A binder to this site on the CPXCG motif-containing cysteine-rich protein from Arcobacteraceae had to handle mixed chemistry: strands and loops where hydrophobic side chains lay among charged groups and backbone atoms that are costly to bury without a partner.

Target sequence: MEELNLTCPYCRQAITILLDTGVFGYTEIVDDCEVCCRPIEVSYNVEDGIVTTFNYNLIEGNEF

Starting antibody Fv: VH: QVQLVQSGAEVKKPGASVKVSCKAFGYTFTDSVNHWVRQAPGQGLEWVGWINPENGNTNYAQKFQGRVTMTRDTSISTAYMELSRLRSDDTAVYYCARDTRYSPAPDIWGQGTMVTVSS VL: DIQMTQSPSSVSASVGDRVTIACRASESVYNQLNWYQQRPGKAPQLLIYAANNLESGVPSRFSGSGSGTDFTLTINSLQPEDFATYYCQQELIVPETFGGGTKLEIK

A model of the two together, with the target as the first chain:
């Protein structure tokens, strides 16, 4: 597992998400923001147990 | 058209305060975060902080903690940055910029506000 | 805090040249790296976000590459309007930090 420190795409607060680094290649996780509790979908790439890139996929619109 | 329009240039003495405004046009103000970035003459860009206009939450760079206050008035789609106890090395152009959930970078910048601090 | 180091600090080149500008982060920022162009007297303009995504309206001669700590902005076939200062910026964590800039001068 790797701790991803990032800015929440909904509330823009600093948060931490745990990523599974036991996979290889592209994968996705959904985790709730620890501040605003809205779900964040993160797609990320793992090479040799290291997260290389990530992108946000928003599951909820701003109008939920 | 989407744009940010900032208040005009300010000349201040050391120890004073300045309040710069940034009015948003052409988008839903509360759907974006407003950054404030400054640039001293001939120097690079320096992040001051940001405000989430939806809830008023802020985050400031450590060197400005205790001297900067960012606020907003959602009824007029306007963000504000106030910097107190001004020093000569606060002389800079102050920019506001928006950053949306769907655009992960500051994509629209205001024209900048020159703040000059001189004795 | 994540420090961003740009190189070179300035470069002179001719119209039509291929120019590369480097940006290095003090720790991994994954692909959370933006590039900006700032013409003299103007606000910065976003060129590239998330390391390699071209902002709408930016000419295709601009491209970005890299991830982790090492990033490159490339300008293919330099044009006279590309005279400007270029900044990288990490947007992974606050405080969001900029590189020191690279001034591009056209011969």

All structures and binding outcomes here came from a prediction model, and none was measured. Numbering runs sequentially along each chain, not by an antibody scheme. In each round a script mutated the parent sequence, meaning the best design so far.

## Round 1

With heavy-chain R101Y and light-chain Q32F in place, predicted affinity was about unchanged. In CDR-H3, the tyrosine kept contact with target Y10 and replaced a like-charge approach to target R38 with packing. In CDR-L1, the phenylalanine lay against target L6, F54 and Y56 but gave up a hydrogen bond to the F54 backbone. The pose shifted, and light-chain Y30 lost its hydrogen bond to target E2. Gains and losses may have cancelled, and the parent sequence was kept.

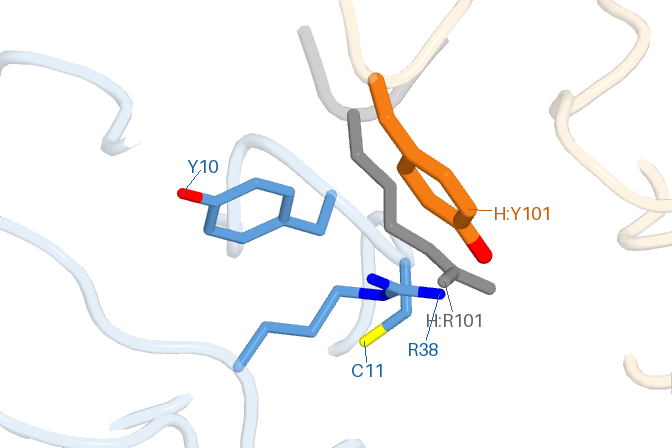
Heavy-chain R101Y near target Y10, C11 and R38, with the old binder laid onto the new pose, the old side chain gray, the new one orange and target residues blue. Throughout, dashed lines are the polar contacts of just the one model drawn; some don't hold up in repeat predictions, and the text doesn't count them.

## Round 2

Relative to the parent sequence, heavy-chain R101S with light-chain Y30V weakened the modelled interaction and was dropped. Light-chain Y30, in CDR-L1, had hydrogen-bonded to target E2 and rested against L4, V51, T52 and F54. Valine probably could not span that patch, but the variant had no reliable pose to confirm this.

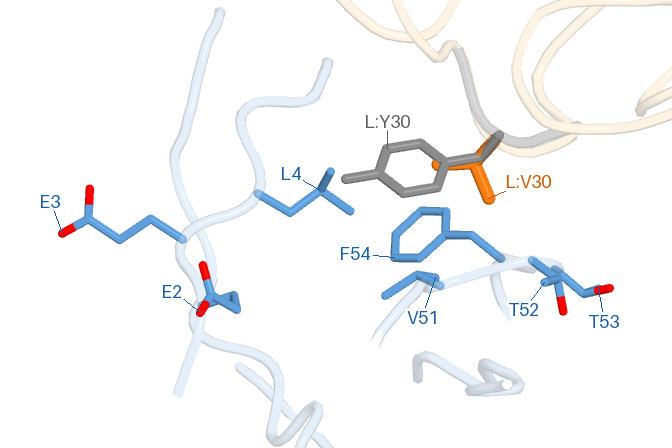
Light-chain Y30V beside target E2, L4, V51, T52 and F54.

## Round 3

Light-chain Y30F/I93V was expected to lower affinity and was not kept. The pair removed the hydroxyl that bonded to target E2 and shortened a CDR-L3 side chain that touched target N5. The complex was too uncertain to show which loss mattered.

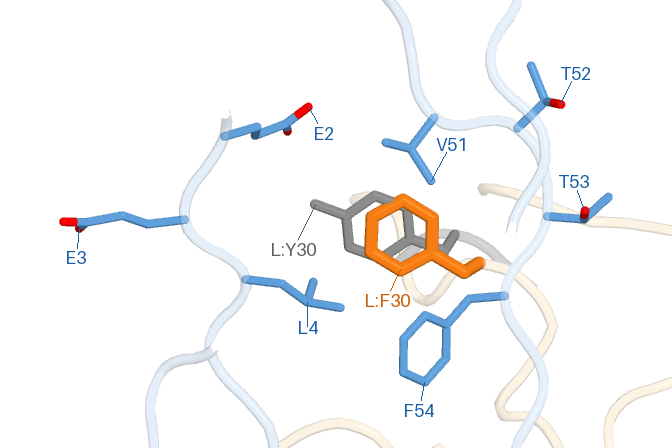
Light-chain Y30F with target E2 to L4 and V51 to F54.

## Round 4

Once heavy-chain R101T and light-chain N31Q were in the sequence, computed affinity fell, and both were discarded. Light-chain N31 had contacted target T53 and hydrogen-bonded to N55 and the F54 backbone. Glutamine's extra carbon may have misplaced the amide, although the pose was unresolved and the heavy-chain mutation could also have contributed.

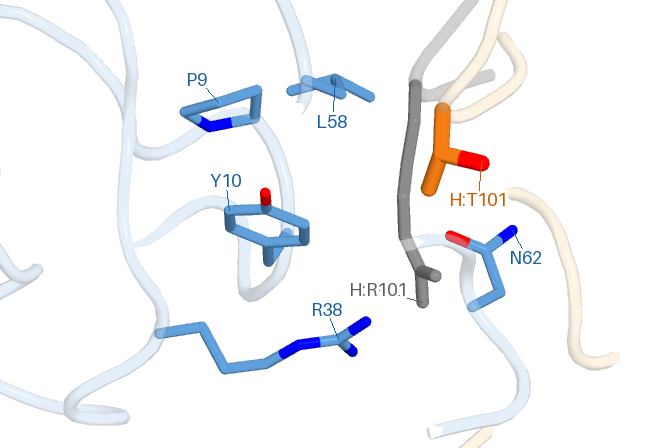
Heavy-chain R101T laid onto the earlier pose, near target Y10, R38 and L58.

## Round 5

Compared with the parent sequence, light-chain Y30F alone made the predicted interaction weaker and was rejected. Only the hydroxyl was removed, which suggested that the hydrogen bond to target E2 helped to anchor CDR-L1. No dependable pose was available to check that inference.

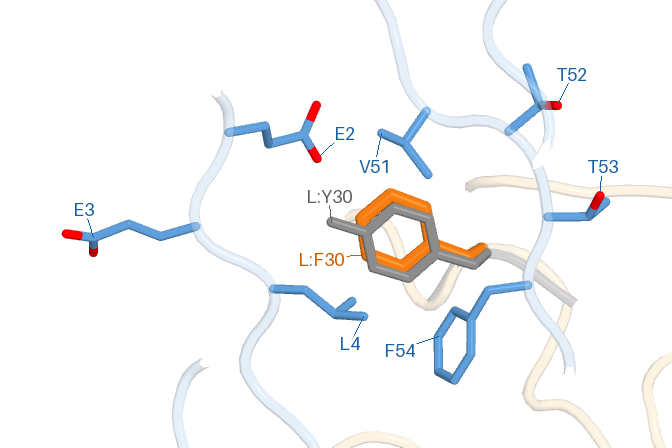
Light-chain Y30F laid onto the earlier pose, near target E2, L4 and F54.

## Round 6

Heavy-chain Y102N with light-chain N31L was expected to reduce affinity, so the parent sequence stood. The first mutation removed a CDR-H3 ring that lay on target L58, and the second removed the amide that bonded to target F54 and N55. Losing those bonds was a plausible cause, but the antibody could not be placed with confidence.

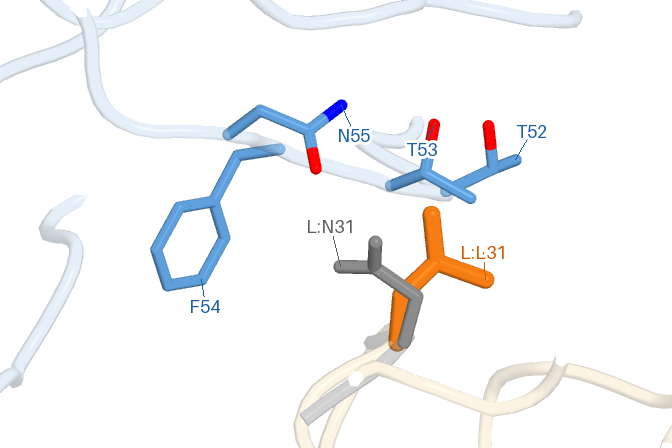
Light-chain N31L laid onto the earlier pose, beside target T52 to N55.

## Round 7

With heavy-chain R101Y and light-chain Y30F introduced, predicted affinity was lower, and neither was retained. The contacts could not be reliably modelled. The tyrosine removed a positive charge near target R38, but this apparently did not make up for the missing light-chain hydroxyl.

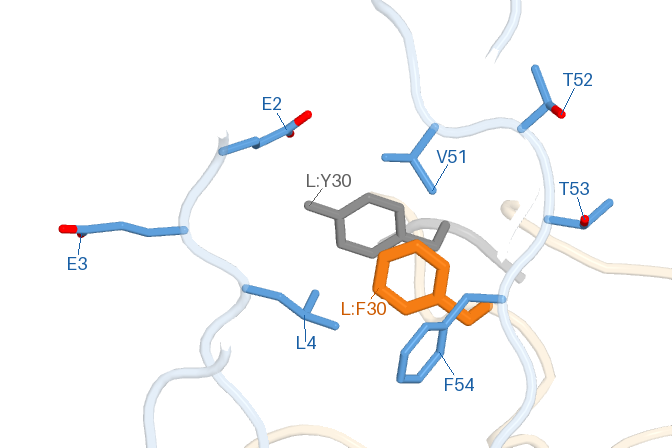
Light-chain Y30F near target E2, L4, V51 and F54.

## Round 8

Relative to the parent sequence, heavy-chain V33F strengthened the modelled interaction and was carried forward. In CDR-H1, valine had touched only target R12, whereas phenylalanine reached C11 as well. The larger ring probably helped by covering more of the target's cysteine motif.

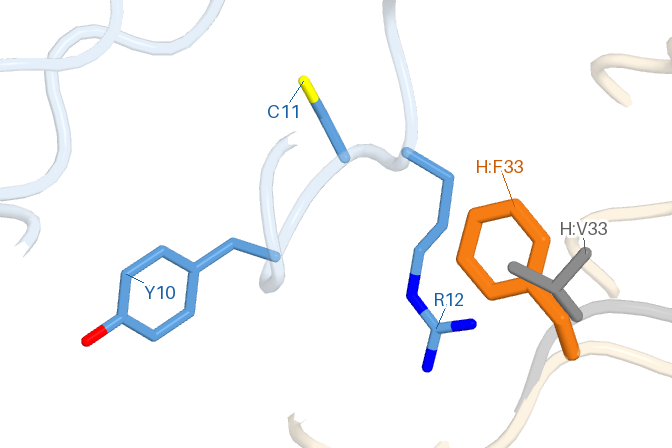
Heavy-chain V33F beside target Y10, C11 and R12.

## Round 9

Heavy-chain Y102G with light-chain Y30F was predicted to lower affinity and was set aside. Glycine only grazed target P9 and L58, where tyrosine had packed against L58. The phenylalanine still lay on target L4, V51 and F54 and exchanged T52 for T53, but the hydrogen bond to E2 was gone. Either loss could have contributed.

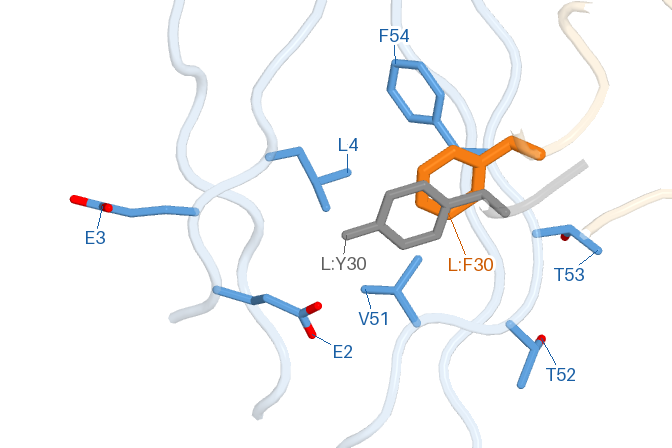
Light-chain Y30F among target E2, L4, V51, T53 and F54.

## Round 10

Once light-chain Y30F/Q32N was in the sequence, computed affinity was far lower, and the pair was dropped. Besides losing the hydroxyl, CDR-L1 now had a shorter amide that may not have reached the backbone of target F54. No trustworthy pose emerged to test this.

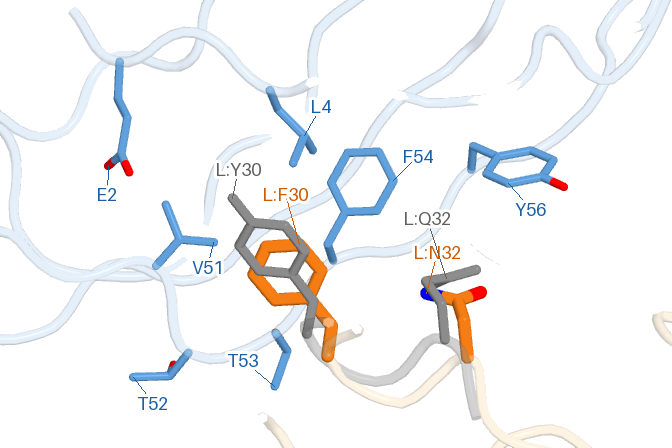
Light-chain Y30F/Q32N near target E2, L4, F54 and Y56.

## Round 11

Against the parent sequence, heavy-chain F33W/R101E made the predicted interaction neither clearly stronger nor weaker and was not adopted. Tryptophan covered target C11 and R12, as phenylalanine had. Glutamate formed a salt bridge with target R38, whereas the arginine in this parent only brushed target P9 and R12. The contacts did not explain why the new bridge brought no net gain.

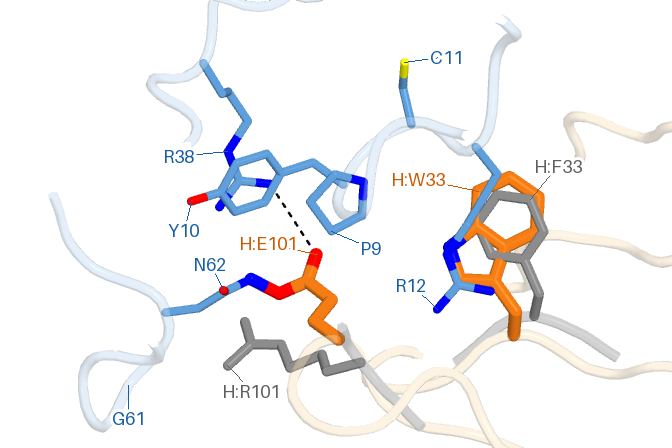
Heavy-chain F33W/R101E with target P9 to R12 and R38.

## Round 12

Light-chain Y30L/I93L was expected to lower affinity sharply and was discarded. Light-chain I93 had only skimmed target N5 and T7, so the loss of the tyrosine's ring and hydroxyl seemed the likelier cause. The variant's own contacts remained uncertain.

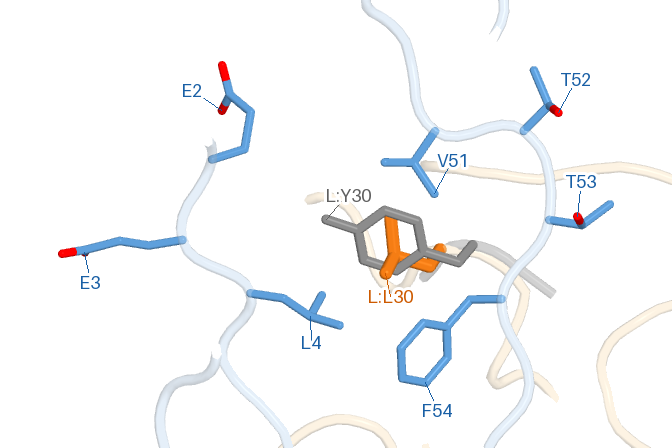
Light-chain Y30L beside target E2, L4, V51 and F54.

## Round 13

With heavy-chain W50E/Y102V in the sequence, predicted affinity rose, and this became the parent sequence. In CDR-H2, tryptophan had lain against target T7 and R12, while glutamate kept the R12 contact and added a salt bridge to it. Target R12 also gained a salt bridge with light-chain E96 and a backbone hydrogen bond with heavy-chain N59, but lost its bridge to heavy-chain D99. Valine gave up the tyrosine's packing on target L58 and made no steady contact. The rearranged charge pairing was therefore the likelier source of the gain, though neither mutation was tried alone.

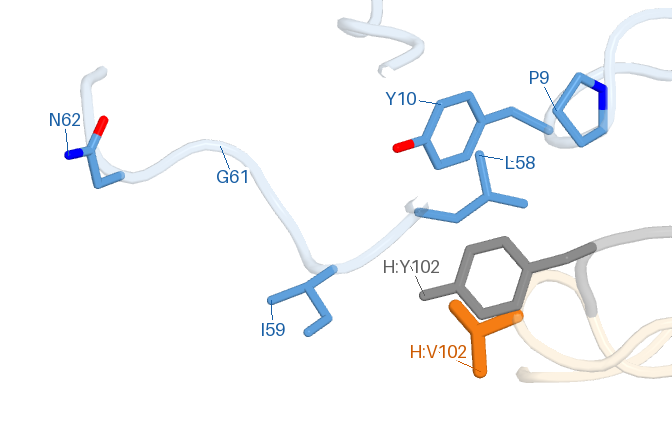
Heavy-chain Y102V near target P9, Y10 and L58.

## Round 14

Relative to the parent sequence, heavy-chain R101I with light-chain V94L made the computed interaction stronger, and both were kept. Isoleucine removed the like charge near target R38 and settled against P9, Y10 and F64, a nonpolar group well suited to it. In CDR-L3, leucine preserved the backbone hydrogen bond to target T7 and added packing there. Either mutation could have helped, even though heavy-chain F33 lost contact with target Y10 and heavy-chain N59 lost its bond to target R12.

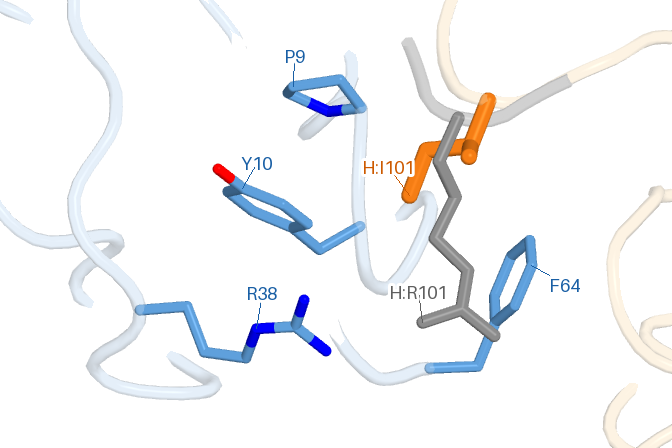
Heavy-chain R101I among target P9, Y10, R38 and F64.

## Round 15

Heavy-chain F33N/N59D was expected to decrease affinity and was not retained. Asparagine still touched target R12 but lost the ring's contact with target F64. In CDR-H2, aspartate made only glancing contact with target R12 and Q13, like the residue it replaced, so the lost aromatic packing was the more probable cause.

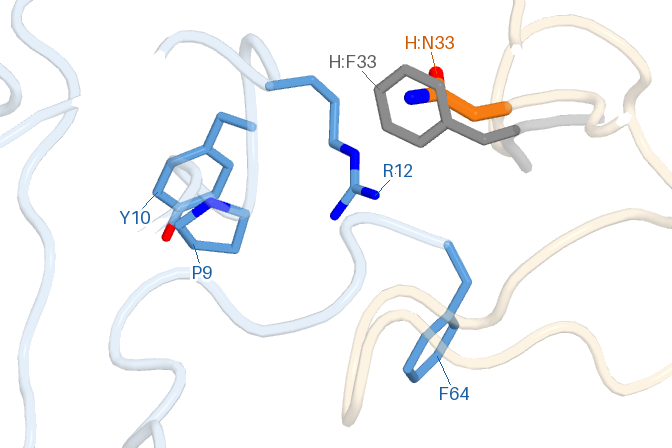
Heavy-chain F33N near target P9, Y10, R12 and F64.

## The resulting design

The best design came from round 14 and carried heavy-chain V33F/W50E/R101I/Y102V and light-chain V94L. It was predicted to bind far better than the start, with moderate confidence in the interface.

Final sequence: VH: QVQLVQSGAEVKKPGASVKVSCKAFGYTFTDSFNHWVRQAPGQGLEWVGEINPENGNTNYAQKFQGRVTMTRDTSISTAYMELSRLRSDDTAVYYCARDTIVSPAPDIWGQGTMVTVSS VL: DIQMTQSPSSVSASVGDRVTIACRASESVYNQLNWYQQRPGKAPQLLIYAANNLESGVPSRFSGSGSGTDFTLTINSLQPEDFATYYCQQELILPETFGGGTKLEIK

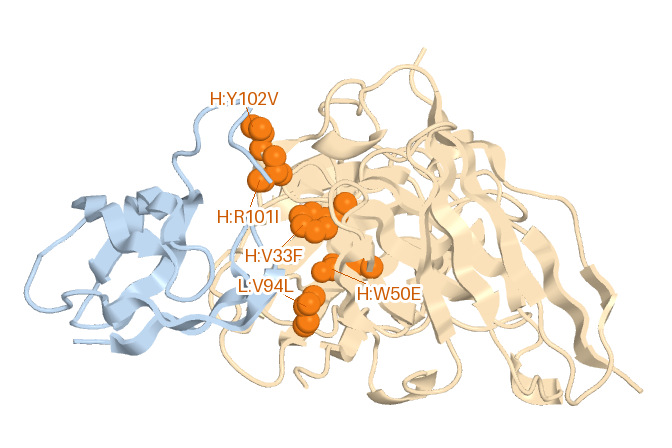
The whole final complex, with the target pale blue, the binder pale orange and the side chains that differ from the start as orange spheres.

## What this target wants from a binder

On the target's strands, the predictions favored keeping the polar contacts of CDR-L1: light-chain Y30, with both its ring and its hydroxyl for target E2, and the amides of light-chain N31 and Q32 for the backbone of target F54. Light-chain L92 and L94 added nonpolar packing and backbone hydrogen bonds around target T7.

Around target R12, they favored an aromatic ring at heavy-chain 33 and acidic partners at heavy-chain 50 and light-chain 96. A hydrophobic side chain at heavy-chain 101 suited target P9, Y10 and F64. Of the retained mutations, only heavy-chain V33F was tested alone.

The clearest thing to avoid was replacing light-chain Y30, since every variant that did so had lower predicted affinity. Changing light-chain N31, shortening light-chain Q32 or putting a small polar residue at heavy-chain 33 also looked unfavorable, although that evidence came only from paired mutations.